The target is a glyoxalase-like domain-containing protein from Microbacterium testaceum.

Target sequence: MSTDLDHLVFAGPSLADAIDEIERLTGVRGAPGGRHTTTGTANALIALTVDGQPGRRYLEIIGPDPDGVRTASEIPTFGISSLSAPRLAGFALRPDDLDATVERLRSLGTDPGDVEPLGRVRPDGVQLSWRLTRRAGNAWDGLPFLIDWQDSPHPGLGDLPRLELTGLRVTAPAGDARFDALTALGLDPTAGSAALHVDLRGTRAATLSTD

Starting minibinder: SRDRLTKEIVVSLVSRLAEFARKNGIEDFDVQYSLASDDDSEKNIVSVDFEGELHRFRSASALEAFIDDVIRAR

Co-folded model of the target and the binder:
């Protein structure tokens, strides 16, 4: 069962500061994305390339909606309410079969969370829907969340600034159920603390980590 | 619960509002939803940005009442 990287999540208590930090590290500034009016967040996006080729992969830079009413302390999404500075806060995989993958992970002793439908009706009348797994707001706990875009256009294929993804490494304690889960997801984990490290290259190279 | 927001209910109600907005040339319209799989209605939410105001609903009856009022007012 093949499960591809869908997106990386870089989260912070200030969206503007998170955008600035990625630009400082990589030389690339994220393009304005959208608002998540259900959670009170907003994002900026950068398409991820592999071997110079775009695909259905992106970096989400996310924080409190600057035009919204919720403060960072009120937003549990991706652990924003617990952050004092922007950081890599997790990642999403895009399995071929979301429900089967959830069942597989549960059989291995891990729970990716409930499958939740989300959607949007745009001003032009276009209806978008997708599904994702959610547990504890998807705050980082050593495992990805899972997403199924259904018929919705994938954000990584938009007209976005680009970063090259040159490395992705996940660690988990040996003997921990998360190690088996990451292995089943095809991520080839190594032994260590529950962490994710990603290597990105814009005008400069940088490594982001959940540490 | 019959007052729980489900995808089927949300799509049905929002389609009524979208058709009304289209027929009346209302461009300032955007709806987003996120639905939990359990019975905890506090986690279900539909947000409606309509004519410059953001409205949030956690129950089907509240969402329907808002849409009914908008359509009635023309």

All structures and binding effects below are computed, so treat them as informed guesses, not measurements.

## Variant 1: S37→D/L54→F

The binder's loop residue S37 grazes target D114 and V115, while L54, on strand 3, rests against target T37. The variant is a poorer predicted binder than the starting design. F54 finds the same threonine, and D37 makes no lasting contact. An extra acid near the target's D114 may be unwelcome.

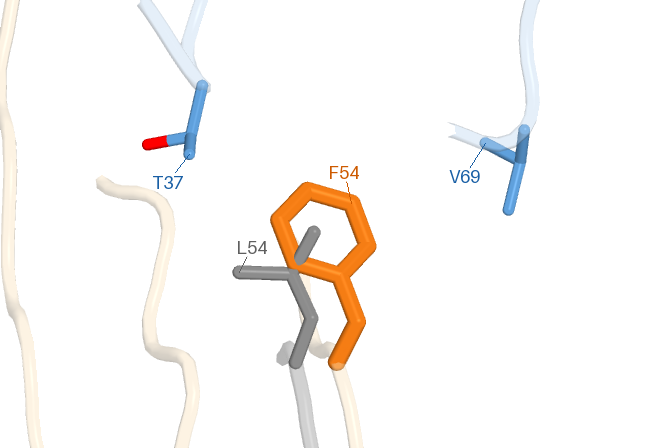
L54→F beside target T37 and V69, with the old side chain gray, the new one orange and target residues blue. Each close-up shows one of several predicted models, with close polar atoms joined by dashes; only those that persist from model to model count as bonds in the text.

## Variant 2: E27→M/V31→L/I45→G/D49→W

Binder V31, on strand 1, pairs backbones with target V121, and I45, on strand 2, leans on target T38. E27 and D49 only brush target P123 and R35, respectively. These substitutions are predicted to weaken binding. L31 keeps the pairing, and M27 and W49 remain peripheral. Glycine gives up the T38 contact and generally destabilizes strands, making it a plausible cause.

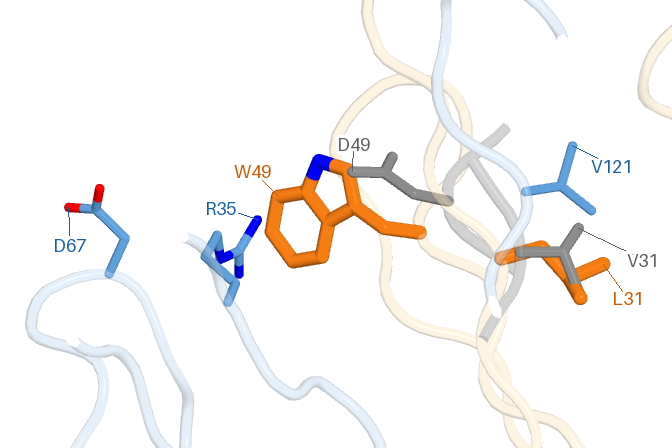
V31→L and D49→W with target R35, D67 and V121.

## Variant 3: D30→N/Y33→W

On binder strand 1, D30 forms a salt bridge with target R120. Y33 lies over target L118 and G119, hydrogen bonding to the latter through its backbone. By the model, this variant is less likely to bind. W33 extends to target P117 and S129, but neutral N30 loses hold of R120, which may outweigh the added surface.

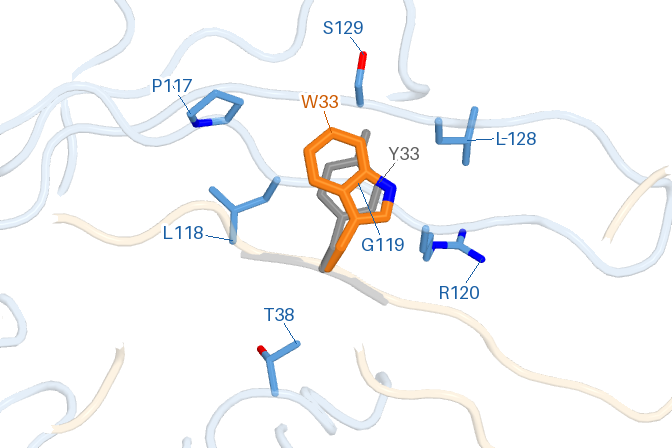
Y33→W with target P117 through R120, L128 and S129.

## Variant 4: F29→W/Y33→W

Binder F29, also on strand 1, sits against target V121, and Y33 covers target L118 and G119. The pair is predicted to strengthen binding and becomes the current lead. W29 spans target V121 through P123, and W33 spans L118 through V121. The larger rings probably help by burying more of this target strand. Since W33 appears in variant 3 too, D30→N looks the likelier problem there, though neither tryptophan is tested alone.

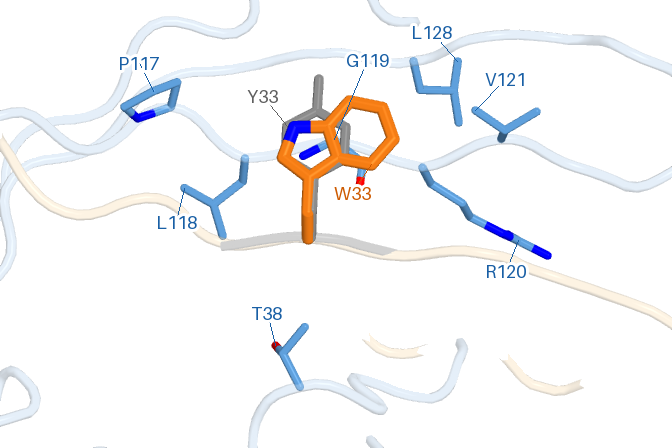
Y33→W with target T38, P117 through V121 and L128.

## Variant 5: V14→F/V31→I/A36→L/R56→G

Binder V14, on helix 1, touches target V121, the backbone partner of V31. Loop residue A36 skims target E116, and R56 hydrogen bonds to the backbone of target T38. The result is a poorer predicted binder than the current lead. F14 reaches target Q127, L36 meets E116, and I31 stays paired. However, G56 contacts nothing, and binder L35 loses its packing against target P117. Added bulk or a glycine in strand 3 could be responsible.

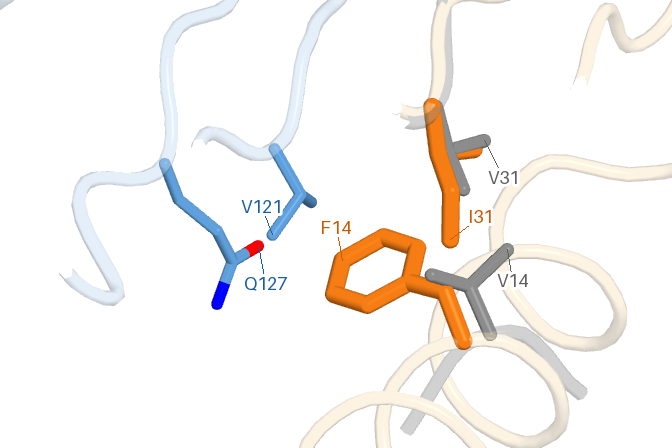
V31→I and V14→F with target V121 and Q127.

## Variant 6: K43→R/S47→V

The binder's loop residue K43 has no stable partner. S47, on strand 2, hydrogen bonds to target T37 and touches T38. The model makes this variant more likely to bind, so both substitutions are carried forward. R43 forms salt bridges with target D114 and E116, despite the nearby positive R134. V47 gives up the hydrogen bond but still fits against both threonines. Valine suits strands and threonine methyl groups, so either change could be helping.

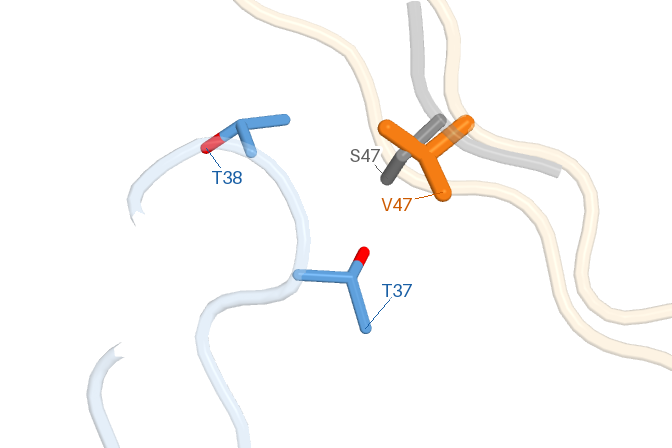
S47→V with target T37 and T38.

## Variant 7: V47→N/D49→S

Binder V47 nestles against target T37 and T38, while D49 just reaches target R35. Predicted binding weakens. N47 hydrogen bonds to T37 but leaves T38, S49 has no partner, and binder R43 loses its bridge to target E116. Together with variant 6, this suggests that nonpolar packing serves position 47 better than hydrogen bonding.

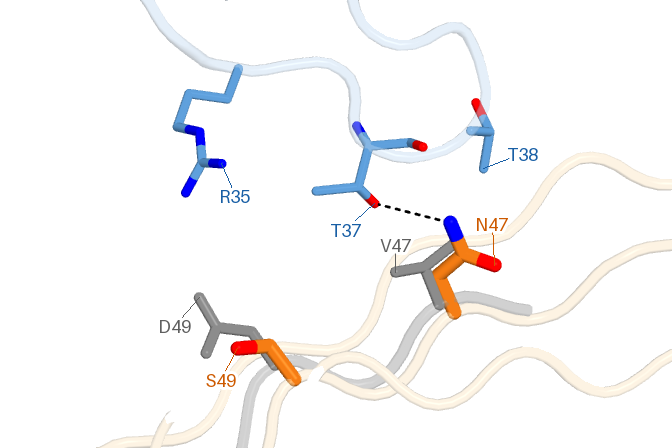
V47→N and D49→S with target R35, T37 and T38.

## Variant 8: Q32→E/R56→L

Binder Q32, in the middle of strand 1, hydrogen bonds to the backbones of target R35 and T37 and lies against R120. R56 also bonds to the T37 backbone. This variant is much less likely to bind, by the model. E32 gains a salt bridge with R120 but loses the R35 bond, and L56 makes no steady contact. Glutamine can donate hydrogen bonds to backbone carbonyls while glutamate cannot, which may explain the drop.

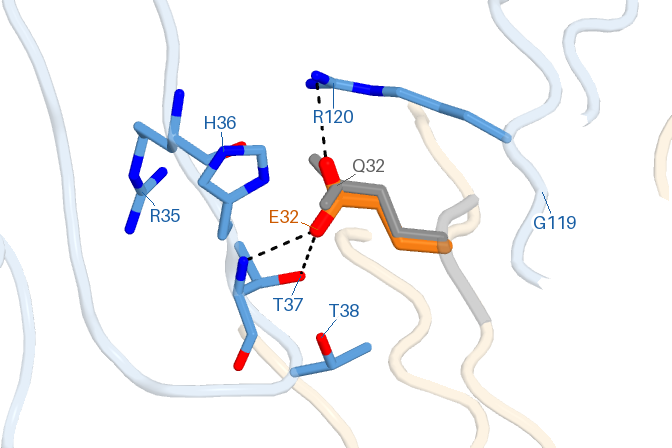
Q32→E with target R35 through T38, G119 and R120.

## Variant 9: Q32→R/S34→H/L35→K/I45→V

Binder Q32 ties into the target's R35 and T37 backbones, and S34 hydrogen bonds to target R134. L35 and I45 rest on target P117 and T38, respectively. The combination is a far poorer predicted binder. R32 loses T37 and puts positive charge beside R120, and H34 drops the R134 bond. K35 keeps only backbone pairing, while the shorter V45 no longer reaches T38. Any of these losses could contribute.

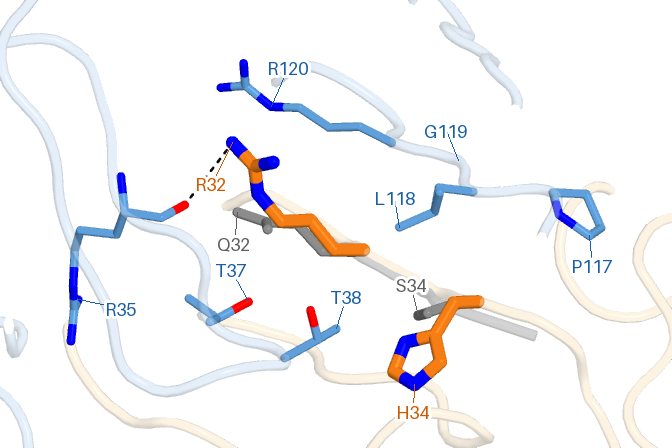
Q32→R and S34→H with target R35, T37, T38 and P117 through R120.

## Variant 10: D30→W/Q32→T

Binder D30 holds the salt bridge to target R120, and Q32 bonds to the target backbone at R35 and T37. Replacing both is predicted to weaken binding sharply. W30 lies against T37 and the bridge is gone. T32 bonds to the T37 side chain but seems too short to reach the backbone. All three Q32 replacements accompany large drops, which implicates this position even though none is made alone.

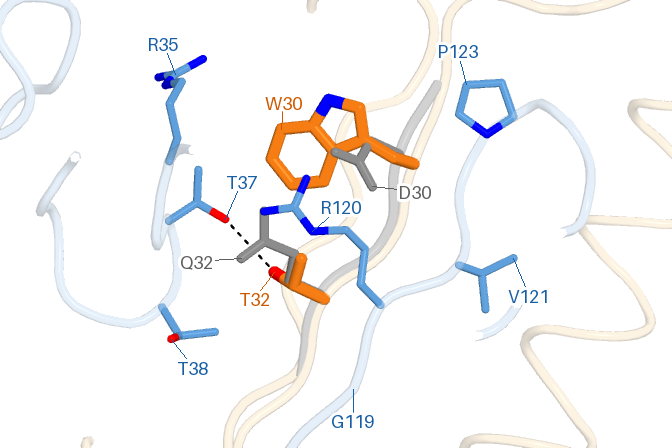
Q32→T and D30→W with target R35, T37, T38, G119 through V121 and P123.

## Variant 11: L35→H/L54→V

Binder L35 meets target P117 through both backbone and side chain, whereas L54 lightly touches target R35 and T37. Binding is less likely, according to the model. H35 preserves the P117 contacts and V54 loses touch. Elsewhere, the bonds from binder S34 to target R134 and binder R43 to target E116 disappear. The contacts at the substituted positions offer little explanation.

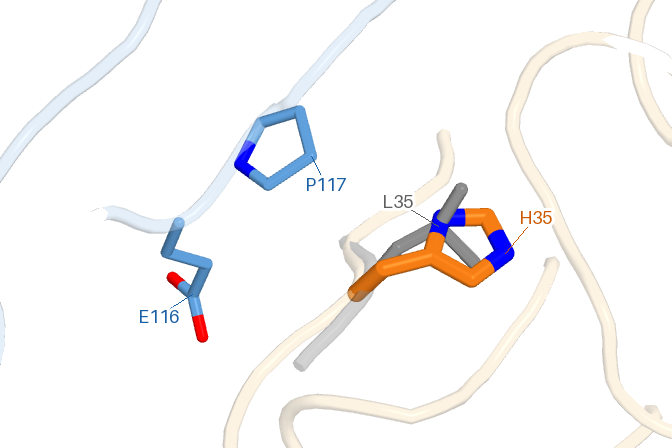
L35→H with target E116 and P117.

## Variant 12: A18→K/R56→L

Binder A18, on helix 1, makes no regular contact, and R56 bonds to the backbone of target T37. Predicted binding is essentially unchanged, so the current lead stays. K18 reaches target G125 and bonds to its backbone, while L56 loses T37 and binder S34 switches from target R134 to E116. Gains and losses may cancel, but tolerance of L56 here points to Q32→E as the main trouble in variant 8.

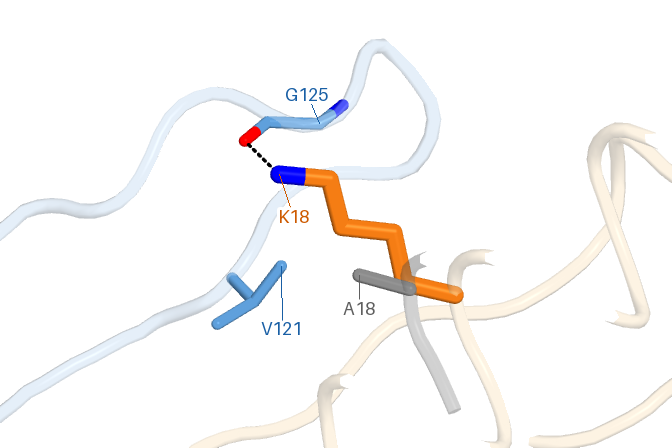
A18→K with target V121 and G125.

## Variant 13: L35→F/A36→L/R43→M/D49→E

Binder L35 sits on target P117, and R43 bridges to target D114 and E116. A36 and D49 lie at the fringes of target E116 and R35, respectively. This set makes a poorer predicted binder. L36 contacts E116 and E49 gains a salt bridge to R35, but F35 retains only its backbone bond and M43 has no partner. The lost packing and charge pairing probably outweigh the gains.

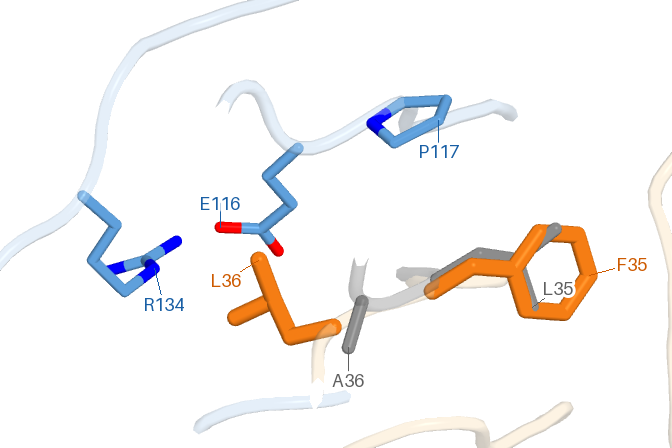
L35→F and A36→L with target E116, P117 and R134.

## Variant 14: K7→V/V14→A/A18→L/L54→R

Along binder helix 1, K7 grazes target S129 and Q150, V14 touches target V121, and A18 is free. L54 skirts target R35 and T37. The variant is a better predicted binder and becomes the current lead. V7 settles against target P117, A14 keeps V121, and L18 reaches G125. R54 lies along T37 despite the like charge of R35. The helix may now fit the target more closely, though no single substitution can be credited.

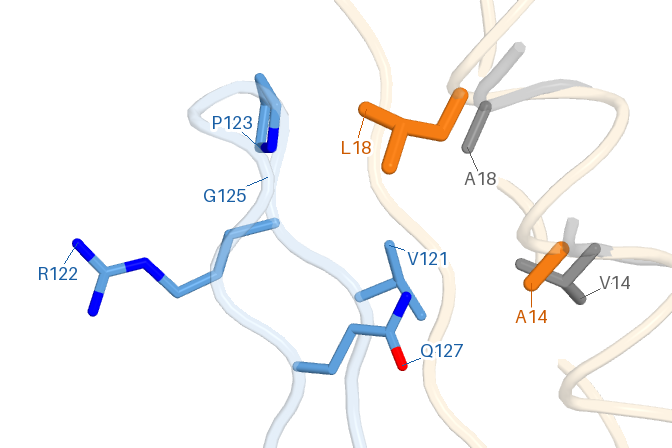
A18→L and V14→A with target V121, R122, P123, G125 and Q127.

## Variant 15: D39→R/I45→L

The binder's loop residue D39 has no consistent partner, and I45 contacts target T38. By the model, this variant is about as likely to bind as the current lead, and it is not kept. L45 maintains the T38 contact, while R39 only brushes target D114. Binder S37 gains a bond to D114 as A36 loses touch with target E116, apparently an even trade.

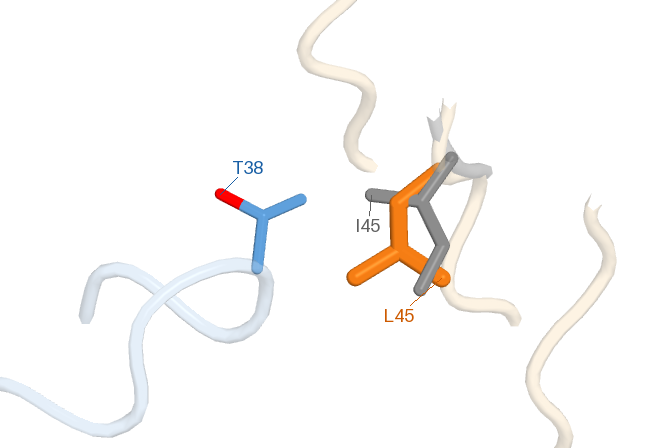
I45→L with target T38.

## What the target wants

The best design is variant 14, which also carries the substitutions from variants 4 and 6. It is a far better predicted binder than the start, with a confidently modelled interface.

Final sequence: SRDRLTVEIVVSLASRLLEFARKNGIEDWDVQWSLASDDDSERNIVVVDFEGERHRFRSASALEAFIDDVIRAR

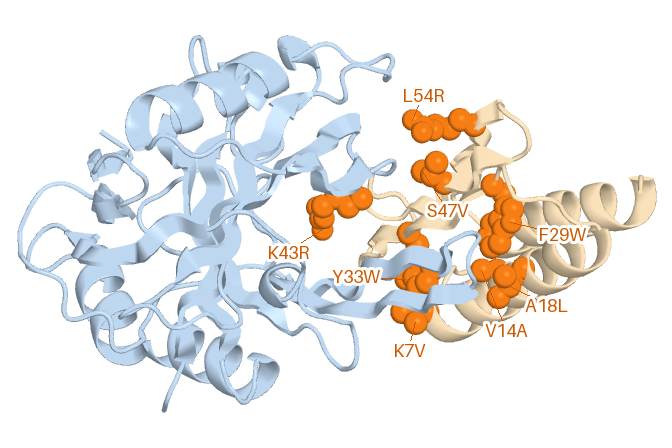
The final complex, with the target pale blue, the binder pale orange and side chains that differ from the start as orange spheres.

The predictions favor a binder strand that pairs, through positions 31, 33 and 35, with target V121, G119 and P117. Along it, they favor large aromatics at 29 and 33, leucine at 35, an acid at 30 facing target R120, and especially glutamine at 32 to bond with the target's R35 and T37 backbones.

Around that strand, the preferred designs put aliphatic side chains at binder 45 and 47 against target T37 and T38, and arginine at 43 near target E116. On the helix, V7, A14 and L18 give a nonpolar face toward target P117, V121 and G125. These preferences all come from combined substitutions.

The predictions argue against replacing binder Q32, removing the charge at 30 or 43, or putting glycine in the strands. A new salt bridge or hydrogen bond is unlikely to be worth it if established packing or backbone bonds are lost in exchange.